The binder, a nanobody, covered a surface of a bacterial YdhG-like domain-containing protein where strands rich in aromatic side chains met several loops and the N-terminal segment.

Target sequence: MSEIKTRPTRASVNAFIAAVEHPTRRADCEQLLPLYERITGCKAVMWGEAIVGFDQYLYTPSKGKASYPWMVTGFSPRKQNLTLYFMNGFSRYGDLLATLGKHKTSVSCLYINKLADVDLAVLESLITRSVADMRAGHTCSA

Starting binder: QVQLVESGGGLVQVGGSLRLSCVVSGSIFDLDFIGWYRQAPGKRREMVADIRFRVLIFYAGSVKGRFTISRDNAKKTSYLQMNNVKPEDTGVYYCRLLGEGEYWGQGTQVTVSS

Here is the predicted structure of the unmutated complex.
Amino acid sequence: MSEIKTRPTRASVNAFIAAVEHPTRRADCEQLLPLYERITGCKAVMWGEAIVGFDQYLYTPSKGKASYPWMVTGFSPRKQNLTLYFMNGFSRYGDLLATLGKHKTSVSCLYINKLADVDLAVLESLITRSVADMRAGHTCSA
Amino acid sequence: QVQLVESGGGLVQVGGSLRLSCVVSGSIFDLDFIGWYRQAPGKRREMVADIRFRVLIFYAGSVKGRFTISRDNAKKTSYLQMNNVKPEDTGVYYCRLLGEGEYWGQGTQVTVSS
């Protein structure tokens, strides 16, 4: 392991969200922003050019290697989907994923087309549990 | 079904360059967690370059500054640009994707000759 190319930036989150071309995706981001701020108690920051992140911890990409600042949670409006980041993965949340609605996952990303495709109460519970689990296992510092 | 197919391997002279490609097909949404591994004869498979969360890029120390990983999500393809190759770069290069599970390609042979 050698290096991370992304760092938190002070770029305006609101300007980034306003520039999202897809109108449904833009509206969904406008809805997610205050939801994430309420759940985390943290103001949003931009990670790179396109990731809206909340809270921070030291990410260690492999044992015995350097740690790097990274977001605890966040979301990214992409051309083809809305990506939500769950740094703790999903192995502990199968019950919530089963009732969430239309989605796909990778090891740490949840992919949805739009918020209307999912149960917002289930999504809020998923984000809340993931943030709590991250904070229990890491030293977090917004 | 997710399938990964590597290509671009072959014989390359010390100090030369080679570009490997990994085309991902099947039911896949994004290349958020895609990387390149290699295995020399008699050695363990090791990470060469890895993309995580779409934006974090990691390199093995032995290739840093010489190799560049990239991806083209529209083509579902990852590239490994190998510059200034050395004899120790010889091995089979594998593409790995972390989606709902772990997926590997069949590998492509790179042989560095003096």

All structures and binding outcomes described here were computed rather than measured.

At the start, binder Phe53 and Leu56 in CDR2 lay against an aromatic patch formed by target Tyr59 and Trp70. In CDR1, binder Asp30 and Asp32 formed salt bridges with target Arg78, while binder Phe33 covered target Ser106 through Cys109. CDR3 met target Val107. Each step altered the best design so far, called the reference, and was compared with it.

## Step 1: Positions 54, 58 and 59

Compared with the reference, the binder carrying Arg54 to Asn, Phe58 to Gln and Tyr59 to Lys showed a large loss of predicted affinity. Binder Phe58 had rested against target Glu3, Ile4, Tyr59 and Pro61, a largely nonpolar surface that glutamine may cover poorly. The variant could not be placed reliably, so its contacts were unknown, and the changes were dropped.

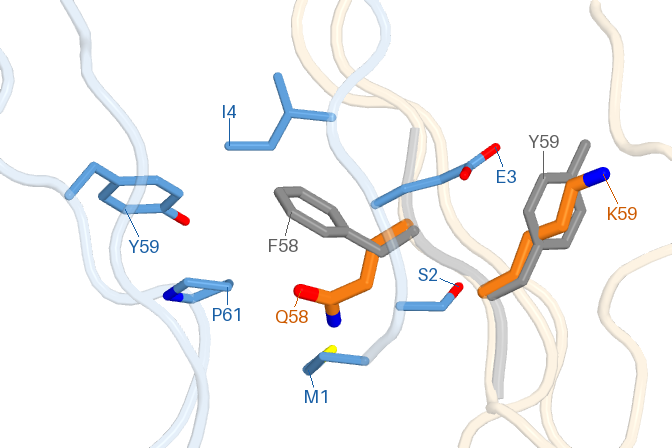
Binder Phe58 to Gln and Tyr59 to Lys are overlaid on the reference pose near target Ile4 and Pro61, with old side chains gray, new ones orange and target residues blue. These views use one predicted model apiece and draw its polar contacts as dashes; some don't hold up in repeat predictions, and the text doesn't count them.

## Step 2: Positions 32, 52 and 58

Introduced into the reference, Asp32 to Tyr, Arg52 to Leu and Phe58 to Gly greatly loosened predicted binding and were discarded. No dependable complex emerged. Tyrosine could not replace the salt bridge to target Arg78, leucine lacked the groups that had hydrogen bonded to target Tyr59 and Pro61, and glycine offered no ring for packing. Any of these could have contributed.

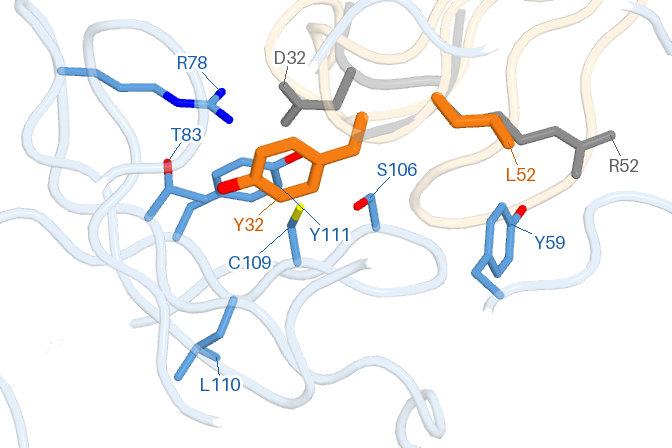
Binder Asp32 to Tyr and Arg52 to Leu are overlaid on the reference pose near target Tyr59, Arg78 and Tyr111.

## Step 3: Positions 28, 53 and 56

The sequence containing Ile28 to Gln, Phe53 to Trp and Leu56 to Phe was predicted to bind more tightly and became the reference. Binder Trp53 kept the packing against target Tyr59, Trp70, Tyr85 and Met87 and added a hydrogen bond to target Ser108. Binder Phe56 retained leucine's partners and also reached target Tyr68, while binder Gln28 only grazed target Lys104.

Larger rings plausibly filled the aromatic patch better, although no change was tested alone. The gain came despite lost contacts, including the hydrogen bond from binder Arg52 to the backbone of target Pro61.

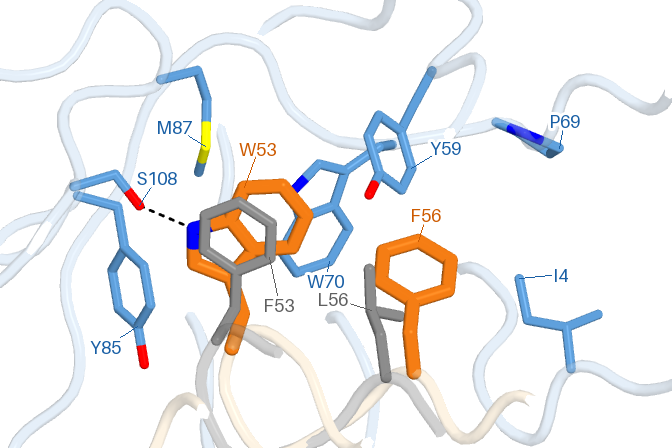
Binder Phe53 to Trp and Leu56 to Phe appear with target Tyr59, Trp70, Tyr85 and Ser108.

## Step 4: Positions 33, 58 and 98

Prediction placed Phe33 to Gly, Phe58 to Trp and Leu98 to Phe far below the reference, which was retained. The variant had no clear binding position. Glycine removed the ring covering target Ser106, Val107 and Cys109, and the two bulkier replacements may have crowded their sites.

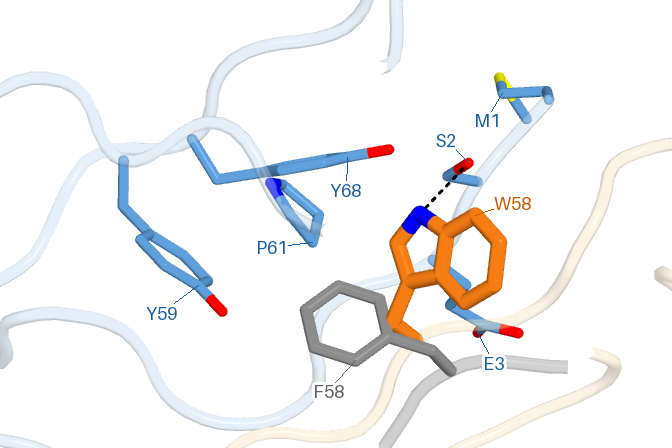
Binder Phe58 to Trp appears with target Tyr59, Pro61 and Tyr68.

## Step 5: Positions 33, 54 and 56

Against the reference, the binder carrying Phe33 to Glu, Arg54 to Pro and Phe56 to Leu lost much of its predicted affinity and was set aside. Its placement was uncertain. Glutamate brought charge where a ring had met target Val107, proline may have distorted CDR2, and leucine offered the aromatic patch less surface.

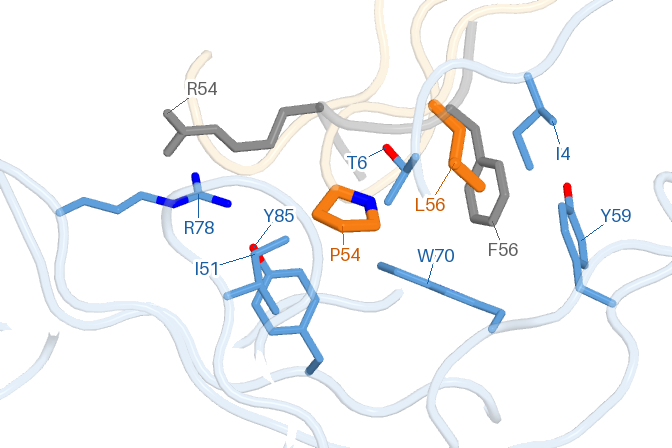
Binder Phe56 to Leu and Arg54 to Pro are overlaid on the reference pose near target Trp70 and Arg78.

## Step 6: Positions 30, 33 and 56

Built into the reference, Asp30 to Glu, Phe33 to Asp and Phe56 to Arg sharply weakened computed binding and were not kept. No reliable arrangement was found. Two packing rings had become charged groups, which are costly to strip of water and probably suited target Val107 and Trp70 poorly.

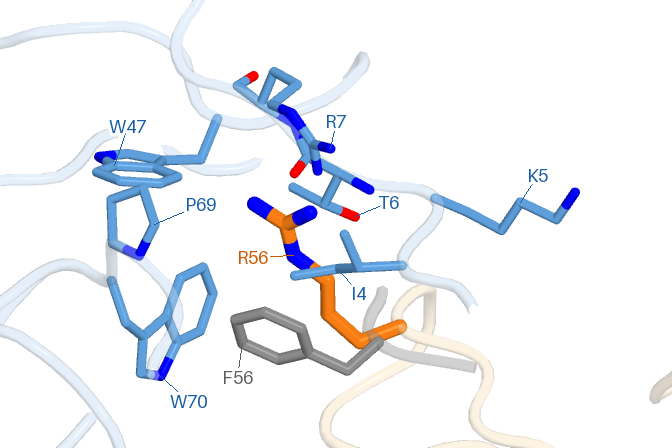
Binder Phe56 to Arg is overlaid on the reference pose near target Ile4, Pro69 and Trp70.

## Step 7: Positions 28, 33 and 54

The sequence containing Gln28 to Arg, Phe33 to Leu and Arg54 to Lys bound far more loosely in the prediction, so the reference stood. New contacts could not be assigned. Binder Arg28 may have repelled target Lys104, binder Lys54 preserved the positive charge that had sat near target Arg78, and leucine lacked phenylalanine's flat face.

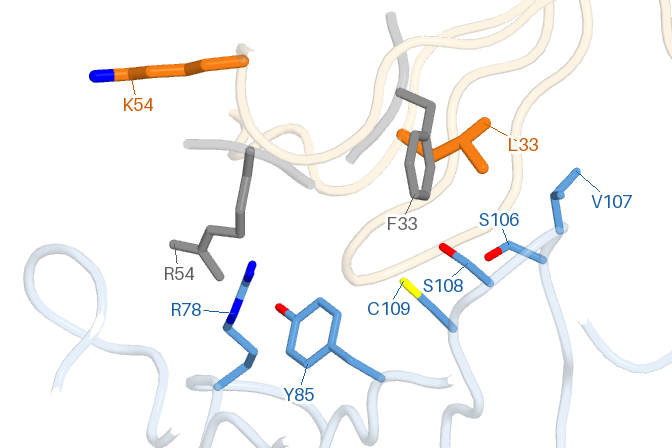
Binder Phe33 to Leu and Arg54 to Lys appear with target Arg78, Val107 and Cys109.

## Step 8: Positions 29, 30 and 53

Modelling put Phe29 to Tyr, Asp30 to Glu and Trp53 to Phe below the reference, and they were dropped. Binder Glu30 preserved the salt bridge to target Arg78 and the hydrogen bond to target Asn81. Binder Phe53, however, lost the hydrogen bond to target Ser108 and contact with target Tyr85, and binder Tyr29 only brushed target Lys104, Thr105 and Tyr111. The aromatic changes therefore seemed the likelier causes.

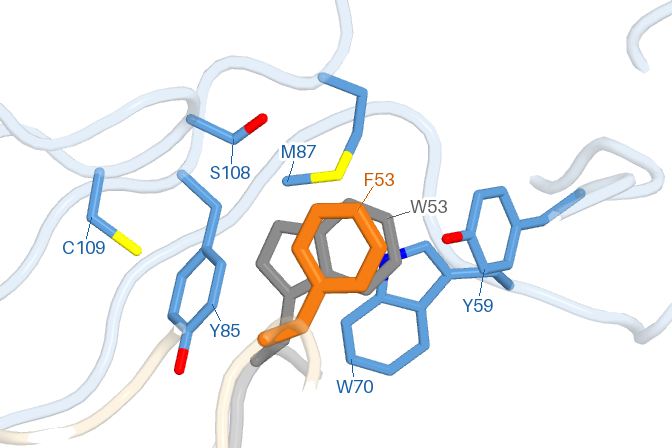
Binder Trp53 to Phe appears with target Trp70, Tyr85, Met87 and Ser108.

## Step 9: Positions 29, 33 and 56

Relative to the reference, the binder carrying Phe29 to Leu, Phe33 to Tyr and Phe56 to Tyr showed a steep fall in predicted affinity and was discarded. It found no settled position. The added hydroxyls may have lacked room or hydrogen bond partners, while leucine removed a ring beside target Tyr111.

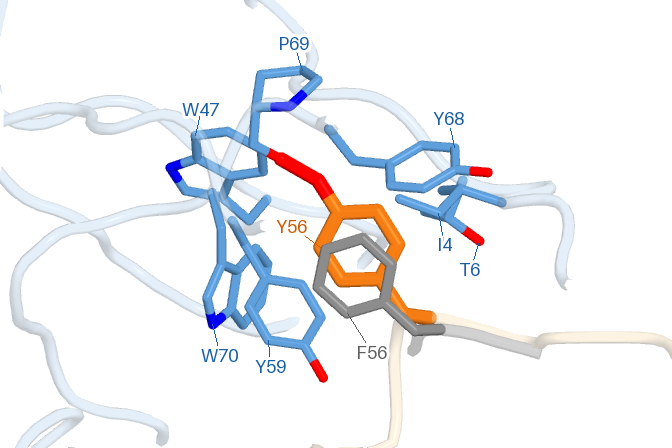
Binder Phe56 to Tyr appears with target Ile4, Tyr59, Tyr68 and Trp70.

## Step 10: Positions 52, 56 and 58

Placed in the reference, Arg52 to Phe, Phe56 to Met and Phe58 to Ile greatly loosened modelled binding and went no further. The bound geometry was uncertain. Binder Arg52 had made little contact, so losing two rings that both lay against target Tyr59 and Tyr68 was a plausible explanation.

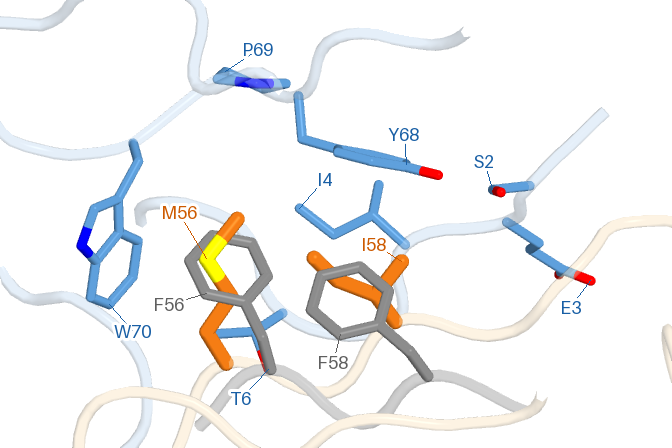
Binder Phe56 to Met and Phe58 to Ile appear with target Ile4, Tyr68 and Trp70.

## Step 11: Positions 34, 54 and 98

The sequence containing Ile34 to Val, Arg54 to Gly and Leu98 to Asp was predicted to bind far more tightly and became the reference. Neither binder Val34 nor Gly54 touched the target consistently, and binder Asp98 only skimmed target Ser106 and Val107. Elsewhere, binder Gln28, Asp30 and Asp32 gained packing against target Lys104, Tyr111 and Cys109, respectively. Binder Phe29 left target Lys104, and binder Gly99 lost its backbone hydrogen bond to target Val107.

Removing the positive charge beside target Arg78 may have relieved repulsion. Asparagine and proline had also removed it in designs that fared badly, so either their companion changes masked the benefit or something more, perhaps glycine's flexibility, mattered here.

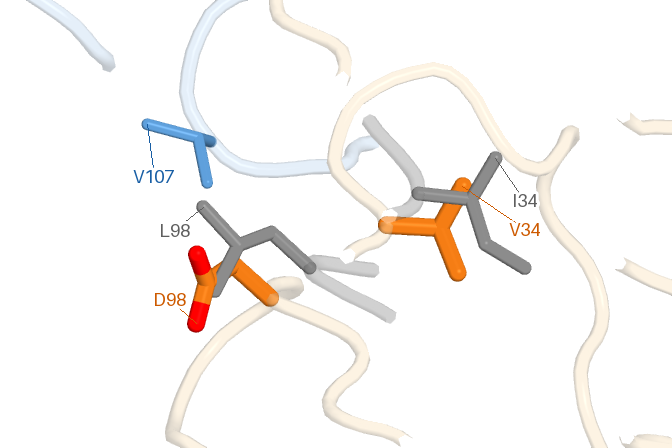
Binder Leu98 to Asp and Ile34 to Val appear with target Val107.

## Step 12: Positions 30, 33 and 56

Prediction ranked Asp30 to Phe, Phe33 to Glu and Phe56 to Leu far below the reference, which stayed in place. No trustworthy complex was obtained. The variant gave up a carboxylate paired with target Arg78 along with two packing rings, probably weakening both the polar and nonpolar parts of the interface.

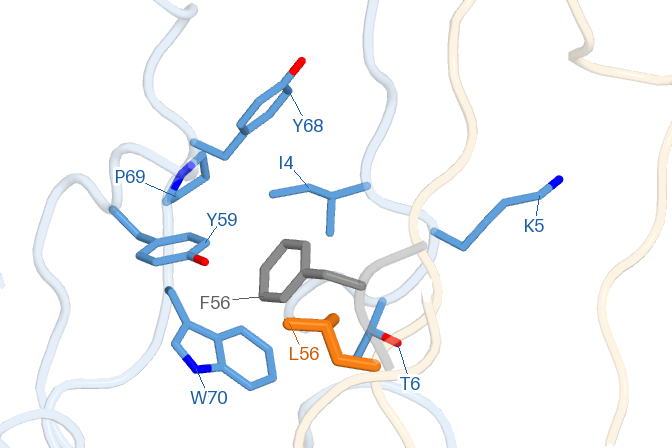
Binder Phe56 to Leu appears with target Tyr59, Tyr68 and Trp70.

## Step 13: Positions 32, 52 and 56

Compared with the reference, the binder carrying Asp32 to Gln, Arg52 to Lys and Phe56 to Met showed a large loss of computed affinity and was dropped. Its contacts remained unresolved. Binder Asp32 had linked target Arg78 and Tyr111 through a salt bridge and a hydrogen bond, which longer, neutral glutamine was unlikely to reproduce. Methionine also took a ring from the aromatic patch.

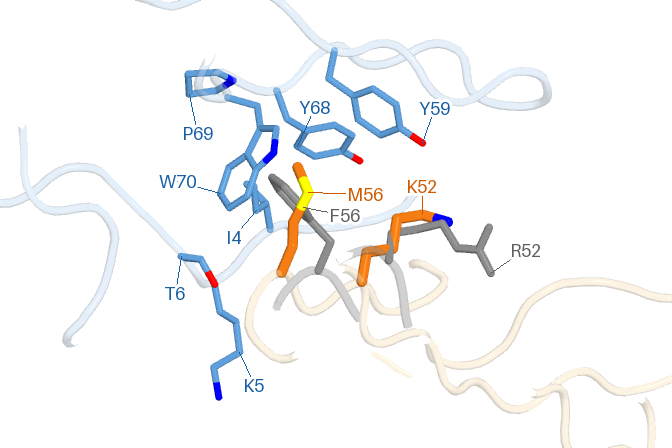
Binder Phe56 to Met and Arg52 to Lys appear with target Tyr59, Tyr68 and Trp70.

## Step 14: Positions 28, 33 and 53

Introduced into the reference, Gln28 to Asp, Phe33 to Glu and Trp53 to Met severely weakened predicted binding and were left behind. The binder could not be positioned with confidence. Any attraction between binder Asp28 and target Lys104 apparently failed to offset losing two rings and the hydrogen bond to target Ser108.

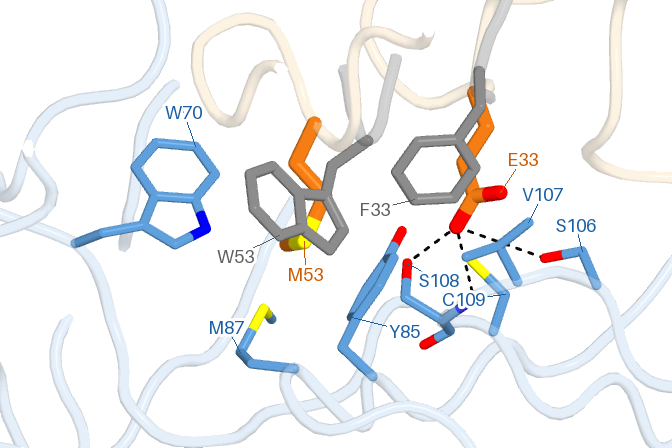
Binder Trp53 to Met and Phe33 to Glu appear with target Trp70, Tyr85, Val107 and Ser108.

## Step 15: Positions 55, 56 and 99

The sequence containing Val55 to Leu, Phe56 to Trp and Gly99 to Leu bound far more loosely in the model and was not kept. Binder Leu55 traded target Thr6 and Trp70 for Ile51, binder Trp56 traded target Tyr59 for Ile4, and binder Leu99 added only glancing contact. Binder Asp30 also lost its hold on target Asn81 and Tyr111, suggesting that the extra bulk disturbed the wider fit.

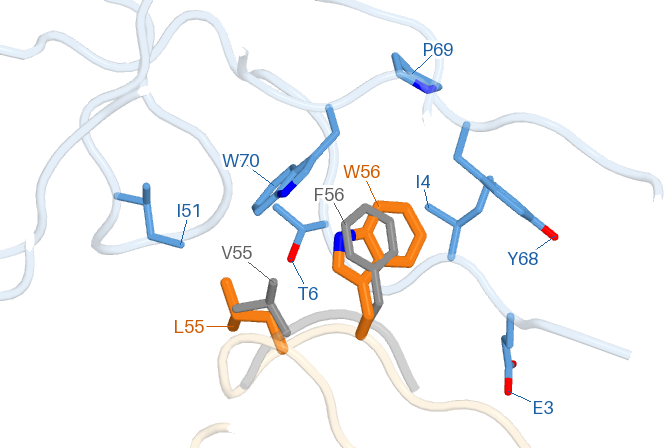
Binder Phe56 to Trp and Val55 to Leu appear with target Ile4, Ile51, Tyr68 and Trp70.

## Step 16: Positions 53, 56 and 99

Modelling placed Trp53 to Ala, Phe56 to Ser and Gly99 to Tyr far below the reference, which was retained. No convincing bound arrangement appeared. Alanine and serine were probably too small to cover target Tyr59 and Trp70, which both of the original rings had contacted.

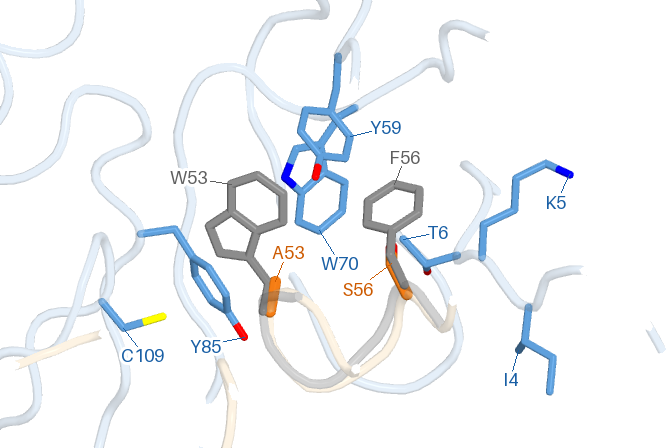
Binder Trp53 to Ala and Phe56 to Ser are overlaid on the reference pose near target Tyr59, Trp70 and Tyr85.

## Step 17: Positions 29, 30 and 57

Against the reference, the binder carrying Phe29 to Tyr, Asp30 to Asn and Ile57 to Phe showed about the same predicted affinity and was not adopted. Binder Asn30 lost the salt bridge to target Arg78 but hydrogen bonded to target Asn81 and Thr83. Binder Tyr29 stayed against target Tyr111, and binder Phe57 gained a backbone hydrogen bond to target Glu3 and packing against target Lys5. Either that salt bridge was dispensable or the new contacts compensated.

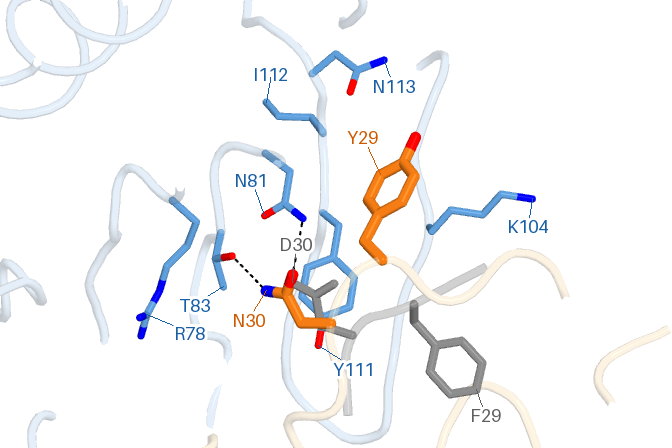
Binder Asp30 to Asn and Phe29 to Tyr appear with target Arg78, Asn81, Thr83 and Tyr111.

## Step 18: Positions 33, 53 and 56

Built into the reference, Phe33 to Glu, Trp53 to Met and Phe56 to Leu greatly loosened predicted binding and were discarded. Binder Glu33 lost target Cys109, and binder Leu56 traded target Tyr68 for Ile4. Binder Met53 lost target Tyr59 and Trp70 and the hydrogen bond to target Ser108. These side chains apparently could not span the surfaces the rings had covered.

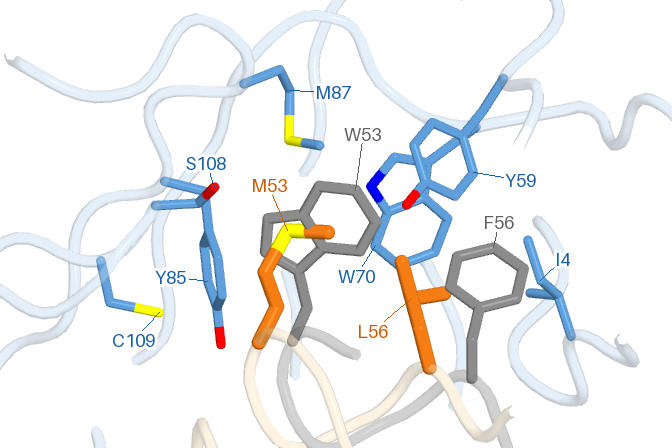
Binder Trp53 to Met and Phe56 to Leu appear with target Tyr59, Trp70, Tyr85 and Met87.

## What the predictions favored

The best design came from step 11 and ranked far above the start in predicted binding. It carried Ile28 to Gln, Ile34 to Val, Phe53 to Trp, Arg54 to Gly, Leu56 to Phe and Leu98 to Asp, and its interface was modelled with confidence.

Final binder: QVQLVESGGGLVQVGGSLRLSCVVSGSQFDLDFVGWYRQAPGKRREMVADIRWGVFIFYAGSVKGRFTISRDNAKKTSYLQMNNVKPEDTGVYYCRLDGEGEYWGQGTQVTVSS

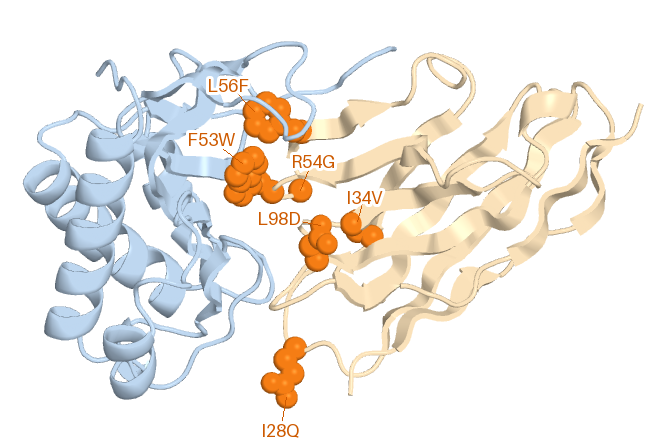
The final complex shows the target in pale blue and the binder in pale orange, with side chains that differ from the start as orange spheres.

Because changes always came in groups, preferences at single positions remained inferences. The predictions favored rings on the target's aromatic patch: binder Trp53 and Phe56 against target Tyr59 and Trp70, with the tryptophan also hydrogen bonding to target Ser108, and binder Phe58 against target Pro61 and Tyr68. Compact binder Val55 fitted alongside them.

In CDR1, they favored binder Phe33 over target Ser106, Val107 and Cys109, a ring at binder position 29 against target Tyr111, and binder Asp32 paired with target Arg78. Binder position 30 appeared to accept either aspartate or asparagine. Glycine replaced the arginine at binder position 54 in the best design, although binder framework Arg71 lay near target Arg78 and was never varied.

The predictions disfavored designs that enlarged binder positions 55, 56 and 99 together, removed the charge of binder Asp32, or put small, flexible or charged side chains in place of the central rings. Every design that replaced binder Phe33, Phe56 or Phe58 fared far worse, even when the replacement was another aromatic residue.